Stepping through mutations in an antibody Fv against a DUF722 domain-containing protein

The target was a DUF722 domain-containing protein: MADRIDSILRDYFSGRLELKIKQREYEIRNDRGPTDENIGGGKALNKHNRPVEDMRIRIDEDGYYKKLMKQKEDIERWIATFEPEKQKVVRYYYASKAVTWTKVAQQFHISESTAKSWRVEIKHILATVL

The starting Fv, numbered sequentially along each chain, was: VH: QVQLQESGPGLVKPSETLSLTCTVSGFSVSDYALHWVRQAPGKGLEWLGVIHYNGRTDYNTPFTSRLTISVDTSKNQFSLKLSSVTAADTAVYYCARSSSGRFDHWGQGTLVTVSS VL: EIVLTQSPDFQSVTPKEKVTITCRASQSGEYLLHWYQQKPDQSPKLLIKHASHLHSGIPSRFSGSGSGTDFTLTINSLEAEDAATYYCQQNGLSSSTFGQGTKLEIK

The two are predicted to dock like this:
């Protein structure tokens, strides 16, 4: 069972967090758009276009969107503070659940023990600041 | 093998610009966050600012209008410019490399005196 | 703005005794806490990282503890060479501050 930090890192490096961000943006853009499946929104094609600036403001002010973007920014900024080789190892390991420590050791020419210790260090730091 | 060394004028006149360079070896300036820290004679350490590996800078609030930190990747150097100096800017200036938010390697420091 | 206040400012100590230095942050936040040693005319030297982890090559008589706003550096059996000024440092993503320092001298 992965802990909280494992889940955060997996979401970020697997691309799931970015997908959540894009899905939320799509939901906001289509709040009142026409769809055959939209029960609450009878089709209303207003003559007024929604200005690009107005839609961007609605997205940027959305509470859930802001939470996802903050999470992404915080992860990116803290990861960038680690040694470059450690960043590469963490990115490789969390990209897919199929990645084993044997694959990490082979890819980066380090022992499994070293790779695991770098993960422990990174998780400790992120647990403090995230 | 990791080394940082500050260089620049030891004496600067009031109102002029203090300019220092940090030359590094054993790593690339583009791979780490790089900091300037100073220490007035007999006083404590004061963080000035950082340049991140992606070129972003963050400055300590009192210095935001006077401080510029920049990098020259071709020379493996980064630099400090502090404009409009006064006697209060007299200090030993250190460059430092950060790793995971901690300053694990420091330069030797260079004293800059601001005096008429 | 996070202010770090160390205590004491100065302490004269006897070799082999236990020494405790505290660092209090003005508020909690998303930052890491480190300890540095500085001997006269030398650059600072990292002692303790992430509040409690000994940096490579640092003697085991040094230890650190604390979380949130209250942090402690302990020297379990003081050696003569430990006479120095000690600083705590908070490091966040876009800012950092140092405590004012604690000077230790040998009696």
């Amino acid at each position: 069972m992965a802990d909280r930090i494992d889940s955060i890192l997996r979401d970020y490096f697997s691309g799931r967090l970015e997908l959540k961000i894009k899905q939320r943006e799509y939901e906001i853009r289509n709040d009142r758009g026409p769809t055959d499946e939209n029960i609450g929104g009878g089709k209303a094609l207003n003559k007024h276009n929604r200005p690009v600036e107005d839609m961007r403001i609605r997205i940027d002010e959305d509470g859930y969107y802001k939470k996802l973007m903050k999470q992404k920014e915080d992860i990116e900024r803290w990861i960038a503070t680690f040694e470059p080789e450690k960043q590469k190892v963490v990115r490789y390991y969390y990209a897919s659940k199929a990645v084993t420590w044997t694959k990490v050791a082979q890819q980066f020419h380090i022992s499994e023990s070293t790779a695991k210790s770098w993960r422990v260090e990174i998780k400790h730091i992120l647990a403090t600041v995230l | 093998q990791v080394q940082l060394q500050e260089s620049g004028p030891g004496l600067v006149k009031p109102s002029e610009t203090l300019s220092l360079t940090c030359t590094v070896s054993g790593f690339s300036v583009s791979d780490y966050a790089l900091h300037w820290v100073r220490q007035a004679p007999g006083k404590g350490l004061e963080w000035l600012g950082v340049i991140h590996y992606n070129g972003r800078t963050d400055y300590n609030t009192p210095f935001t209008s006077r401080l510029t930190i920049s990098v020259d990747t071709s020379k493996n150097q980064f630099s400090l410019k502090l404009s409009s100096v006064t006697a209060a800017d007299t200090a030993v200036y250190y460059c430092a490399r950060s790793s995971s938010g901690r300053f694990d390697h420091w330069g030797q420091g260079t004293l800059v005196t601001v005096s008429s | 703005e996070i202010v770090l206040t160390q205590s004491p400012d100065f302490q004269s100590v006897t070799p082999k005794e236990k020494v405790t230095i505290t660092c209090r942050a003005s508020q909690s936040g998303e930052y890491l806490l480190h300890w540095y040693q500085q001997k006269p005319d030398q650059s600072p030297k990292l002692l303790i990282k992430h509040a409690s982890h000994l940096h490579s090559g640092i003697p085991s008589r040094f230890s650190g503890s604390g979380s949130g706003t209250d942090f402690t550096l302990t020297i379990n059996s003081l050696e003569a060479e430990d006479a120095a000024t000690y600083y705590c440092q908070q490091n966040g993503l876009s800012s950092s501050t140092f405590g004012q320092g604690t000077k230790l001298e040998i009696k």

Every structure and change in binding described here was predicted by computation, not measured.

The first step was VL p.Leu93Ile, and when it came to this mutation, predicted binding got worse than at the start. In CDR-L3, both side chains rested against target Arg77 and Trp78. Isoleucine is as large as leucine but branches closer to the backbone, so shape was probably the difference. The starting design remained the running best.

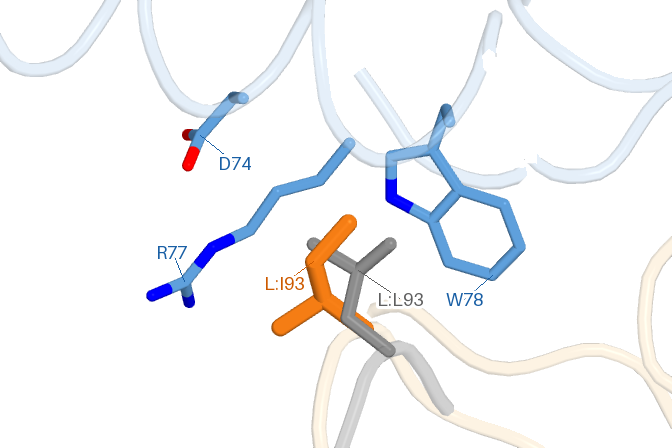
VL p.Leu93Ile beside target Asp74, Arg77 and Trp78, with the old side chain gray, the new one orange and target residues blue. The close-ups each come from a single predicted structure, whose polar contacts are dashed; the description keeps to bonds found in a majority of the models.

Swapping in VH p.Tyr53Lys/p.Arg102Asn left the Fv a stronger predicted binder. In CDR-H2, Tyr53 had leaned on target Ala80, whereas lysine hydrogen-bonded to that residue's backbone. In CDR-H3, Arg102 had formed salt bridges with target Glu83 and Glu121 but sat near the like-charged Lys86; asparagine made no lasting contact. Elsewhere, VL Glu30 gained a salt bridge to target Lys70. The new bonds or reduced repulsion may have helped, but neither mutation was tested alone. Both were carried forward.

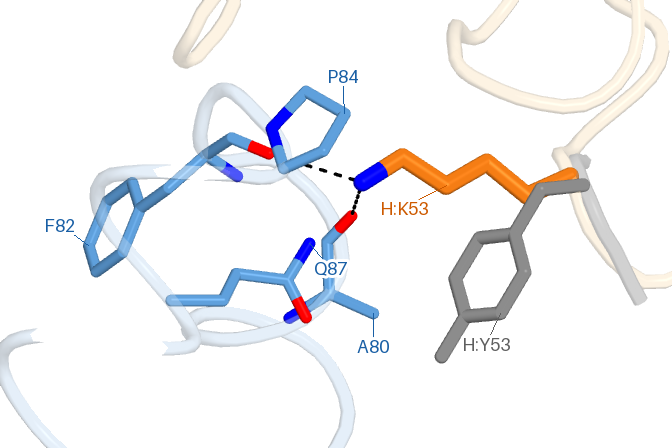
VH p.Tyr53Lys with target Ala80, Phe82, Pro84 and Gln87.

As a result of VL p.Leu93Ala, predicted affinity decreased sharply. Alanine still touched target Arg77 and Trp78, but a lone methyl group presumably covered much less of them than leucine had. Keeping the same neighbours did not mean keeping the same fit, and leucine stayed.

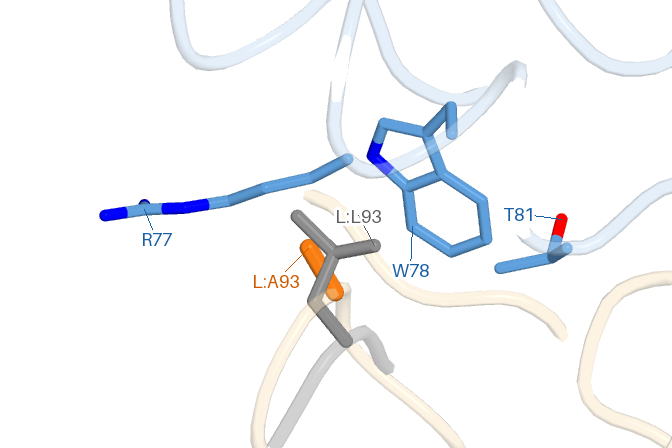
VL p.Leu93Ala with target Arg77, Trp78 and Thr81.

What happened to modelled binding with VL p.Glu30Ile/p.Leu32Phe was that it went far down. In CDR-L1, Glu30 had paired with target Lys70 while lying near Asp74, and Leu32 had nestled among target Trp78, Ile125, Thr128 and Val129. The variant could not be placed reliably, so its contacts were unknown. Removing the charge or crowding that largely hydrophobic patch could have been responsible. Neither mutation was kept.

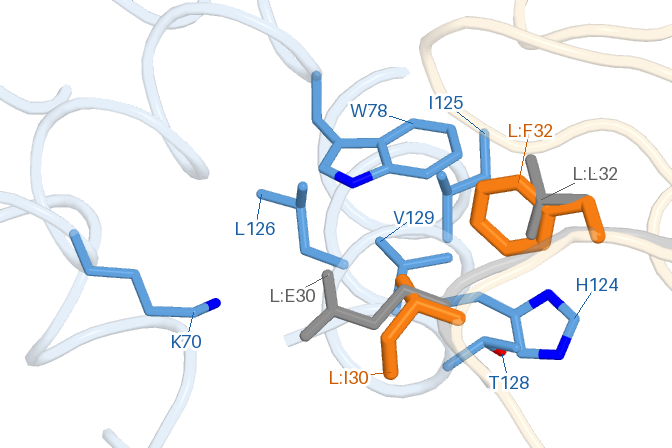
VL p.Glu30Ile/p.Leu32Phe laid onto the earlier design's pose, near target Lys70, Trp78, Ile125, Thr128 and Val129.

When it came to VH p.Gly101Leu, predicted binding stayed about where it was. This CDR-H3 glycine had no stable partner, while leucine reached target Trp78 and Thr81. However, VL Leu32 lost its own contact with target Trp78, and VL Glu30 lost its salt bridge to target Lys70. Gains and losses may have cancelled, and the running best kept its glycine.

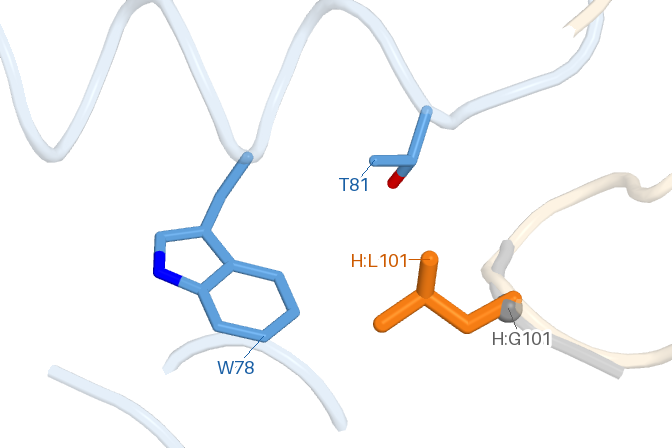
VH p.Gly101Leu with target Trp78 and Thr81.

Swapping in VH p.Ser99Ala made the Fv a stronger binder in the prediction. This CDR-H3 serine had both touched target Glu83 and hydrogen-bonded to it; alanine kept only the packing. A hydroxyl must shed water to enter an interface, and perhaps this bond had not repaid that cost. The variant became the running best.

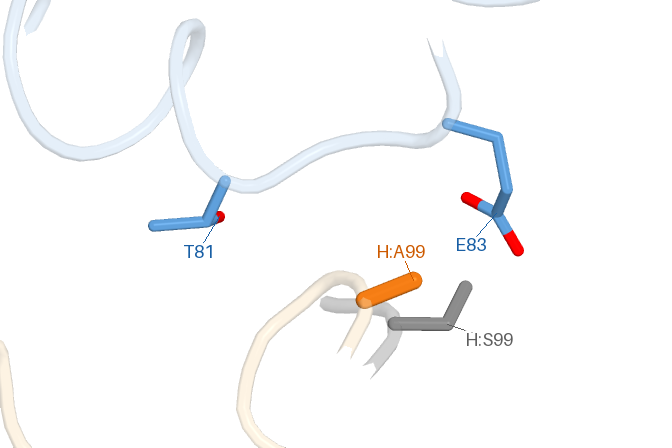
VH p.Ser99Ala with target Thr81 and Glu83.

As a result of VH p.Ala99Ser/p.Ser100Asn, computed affinity decreased. The restored Ser99 lay against target Glu83 without its former hydrogen bond. Asn100 preserved Ser100's backbone-to-backbone hydrogen bond with target Thr81 and its packing against Phe82, adding contact with Ile125 and a hydrogen bond to Glu83. Meanwhile, VH Lys53 lost its bond to target Ala80. Undoing the previous gain might have been enough to explain the decline, so the effect of asparagine remained unclear. The pair was dropped.

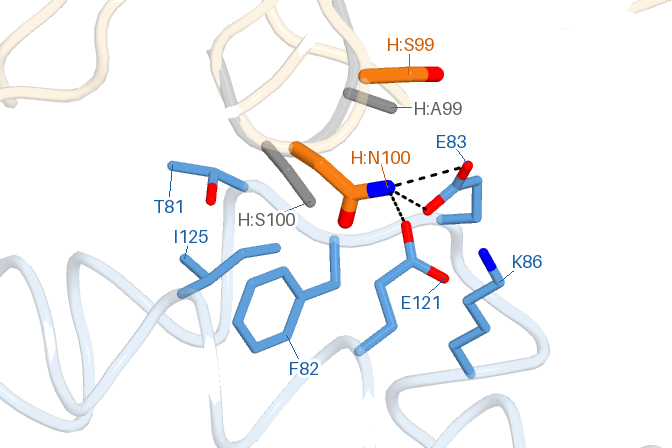
VH p.Ala99Ser/p.Ser100Asn with target Thr81, Phe82, Glu83 and Ile125.

With VH p.Ser100Asn/VL p.Leu93Gln, what happened was that predicted binding went down steeply. Both residues kept their predecessors' packing partners. Asn100 added another hydrogen bond to target Thr81 and contact with Ile125, while Gln93 added a hydrogen bond to target Arg77. A polar amide may have been a poor substitute for leucine beside target Trp78, although the two effects could not be separated. The running best was unchanged.

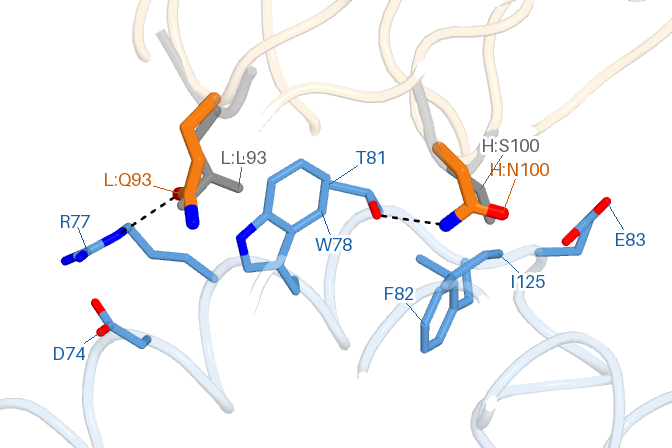
VH p.Ser100Asn/VL p.Leu93Gln with target Arg77, Trp78, Thr81, Phe82 and Ile125.

Now, when it came to VH p.Lys53Ser/VL p.Asn91Met, modelled binding got better. Lys53 had packed against target Ala80 and bonded to its backbone, whereas serine only grazed it. In CDR-L3, Met91 just brushed target Trp78, as asparagine had. A salt bridge between VL Lys49 and target Glu121 also disappeared. These contacts did not explain the improvement. Both mutations entered the running best.

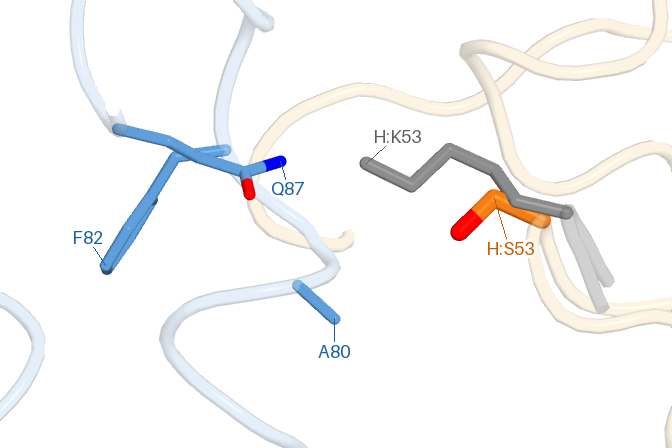
VH p.Lys53Ser with target Ala80, Phe82 and Gln87.

Swapping in VH p.Tyr32Arg/p.Ser100Glu left a much weaker predicted binder. In CDR-H1, Arg32 traded tyrosine's packing against target Pro84 for a salt bridge with Glu83. Glu100 kept the backbone bond to target Thr81 and paired with Lys86, but lost serine's hydrogen bond to Glu83 and brought negative charge near both Glu83 and Glu121. VH Asp31 and Ala99 also lost their packing. Repulsion and lost packing plausibly outweighed the salt bridges, and the pair was set aside.

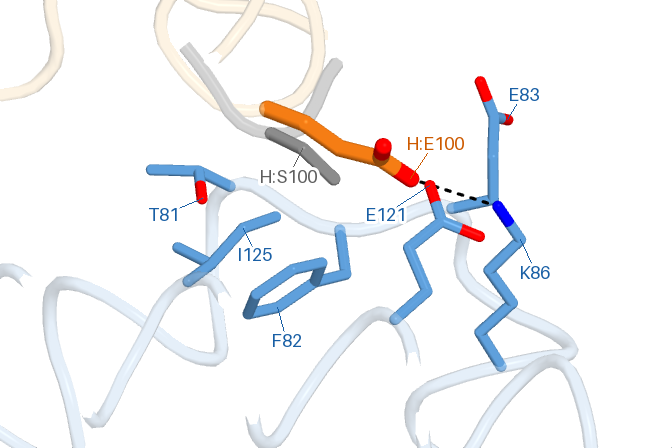
VH p.Ser100Glu with target Thr81, Phe82, Glu83, Lys86 and Glu121.

As a result of VL p.Leu32Lys, expected affinity decreased greatly. Leucine had sat against target Trp78, Ile125, Thr128 and Val129, and with lysine no trustworthy binding arrangement emerged. Burying a charge among mostly nonpolar groups is costly, which was the likely difficulty. Leucine was retained.

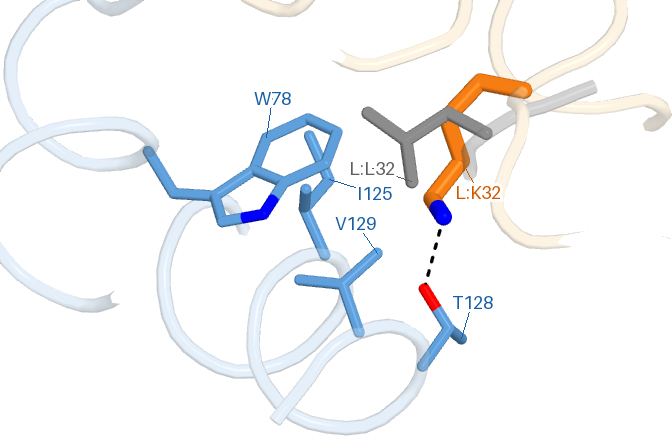
VL p.Leu32Lys with target Trp78, Ile125, Thr128 and Val129.

What happened to predicted binding with VL p.Gly92Ser/p.Leu93Asp was that it fell a long way. Ser92, like glycine, hardly reached target Trp78. Asp93 stayed against target Arg77 and Trp78 and formed a salt bridge with the arginine. That bridge probably could not replace leucine's hydrophobic surface, though losing glycine might also have strained CDR-L3. Neither mutation went forward.

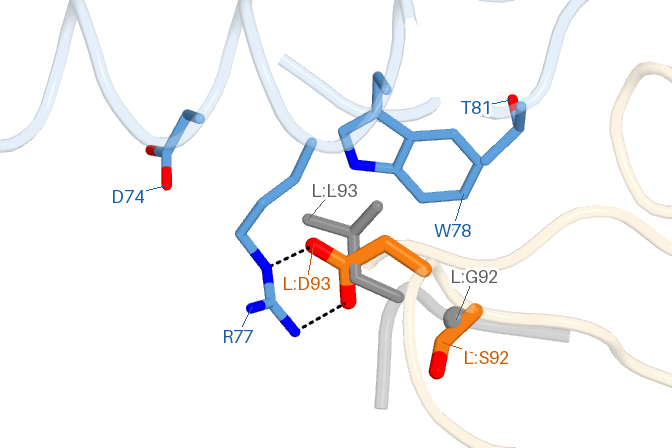
VL p.Gly92Ser/p.Leu93Asp with target Asp74, Arg77, Trp78 and Thr81.

When it came to VH p.Ser100Phe/VL p.Leu93Met, computed binding got far worse. Ser100 had engaged target Thr81, Phe82 and Glu83, and Leu93 had covered target Arg77 and Trp78, but the variant's placement was too uncertain to assign new contacts. The bulky ring, the more flexible methionine or both may have spoiled the fit. The running best stood.

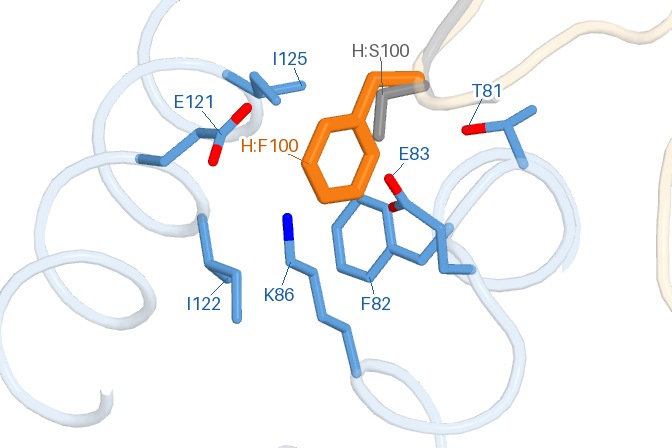
VH p.Ser100Phe with target Thr81, Phe82, Glu83 and Ile125.

Swapping in VH p.His52Asp/VL p.Leu32Trp left the Fv a weaker binder in the model. Neither histidine nor aspartate at this CDR-H2 position held on to the target. VL Trp32 lay against target Trp78, Phe82, Ile125 and Val129, and hydrogen-bonded to Thr128 and the Ile125 backbone. These richer contacts did not account for the loss, which might have reflected crowding by the ring or an indirect effect of aspartate. Both mutations were discarded.

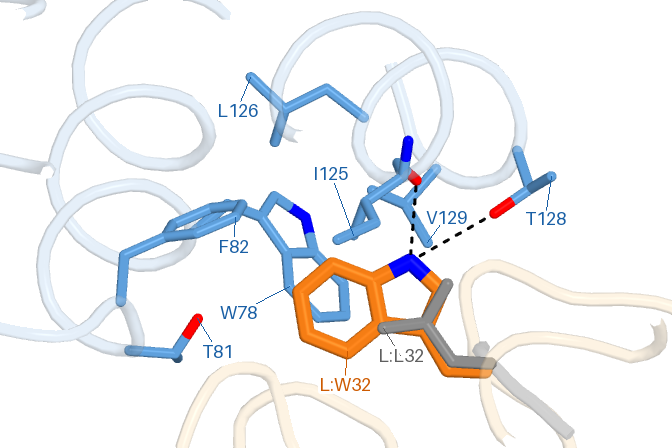
VL p.Leu32Trp with target Trp78, Phe82, Ile125, Thr128 and Val129.

As a result of VL p.Leu32Ile/p.Gly92Val, predicted affinity decreased sharply. Leu32 had occupied the patch around target Ile125, and Gly92 had skimmed target Trp78; the variant yielded no dependable model of the complex. Both new side chains branch next to the backbone and may have distorted the fit of their loops. The running best stayed as it was.

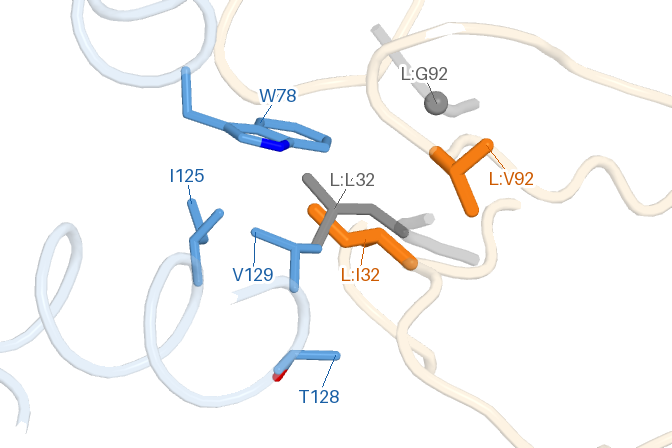
VL p.Leu32Ile/p.Gly92Val laid onto the earlier design's pose, near target Trp78, Ile125, Thr128 and Val129.

The best design overall carried VH p.Tyr53Ser/p.Ser99Ala/p.Arg102Asn and VL p.Asn91Met. Its predicted binding was far better than that of the start, and its interface was modelled with moderate confidence. Its sequence was: VH: QVQLQESGPGLVKPSETLSLTCTVSGFSVSDYALHWVRQAPGKGLEWLGVIHSNGRTDYNTPFTSRLTISVDTSKNQFSLKLSSVTAADTAVYYCARSASGNFDHWGQGTLVTVSS VL: EIVLTQSPDFQSVTPKEKVTITCRASQSGEYLLHWYQQKPDQSPKLLIKHASHLHSGIPSRFSGSGSGTDFTLTINSLEAEDAATYYCQQMGLSSSTFGQGTKLEIK

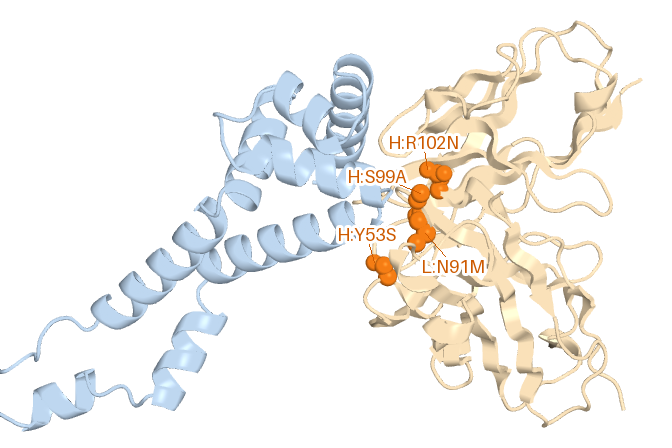
The whole final complex, with the target pale blue, the binder pale orange and side chains that differ from the start as orange spheres.

The predictions favored an interface carried by two leucines and a serine. VL Leu32 fitted against target Trp78, Ile125, Thr128 and Val129, and VL Leu93 against target Arg77 and Trp78. The small, polar VH Ser100 bonded to the target's Thr81 backbone and to Glu83 while touching Phe82. Every variant replacing one of these three ranked lower, although Ser100 was only ever changed alongside another residue. Around them, VH Asp31 and Tyr32 rested on target Pro84, and VL His50 on target Ile125.

The predictions also favored alanine over serine at VH 99 and, on evidence from paired mutations only, serine at VH 53, neutral asparagine at VH 102 and methionine at VL 91. They argued against shrinking or reshaping VL Leu93 and against putting a positive charge at VL 32. Less directly, they disfavored polar groups at VL 93 and larger side chains at VH 100 or VL 92. An added hydrogen bond or salt bridge was not, by itself, a reason to give up a well-fitting hydrophobic side chain.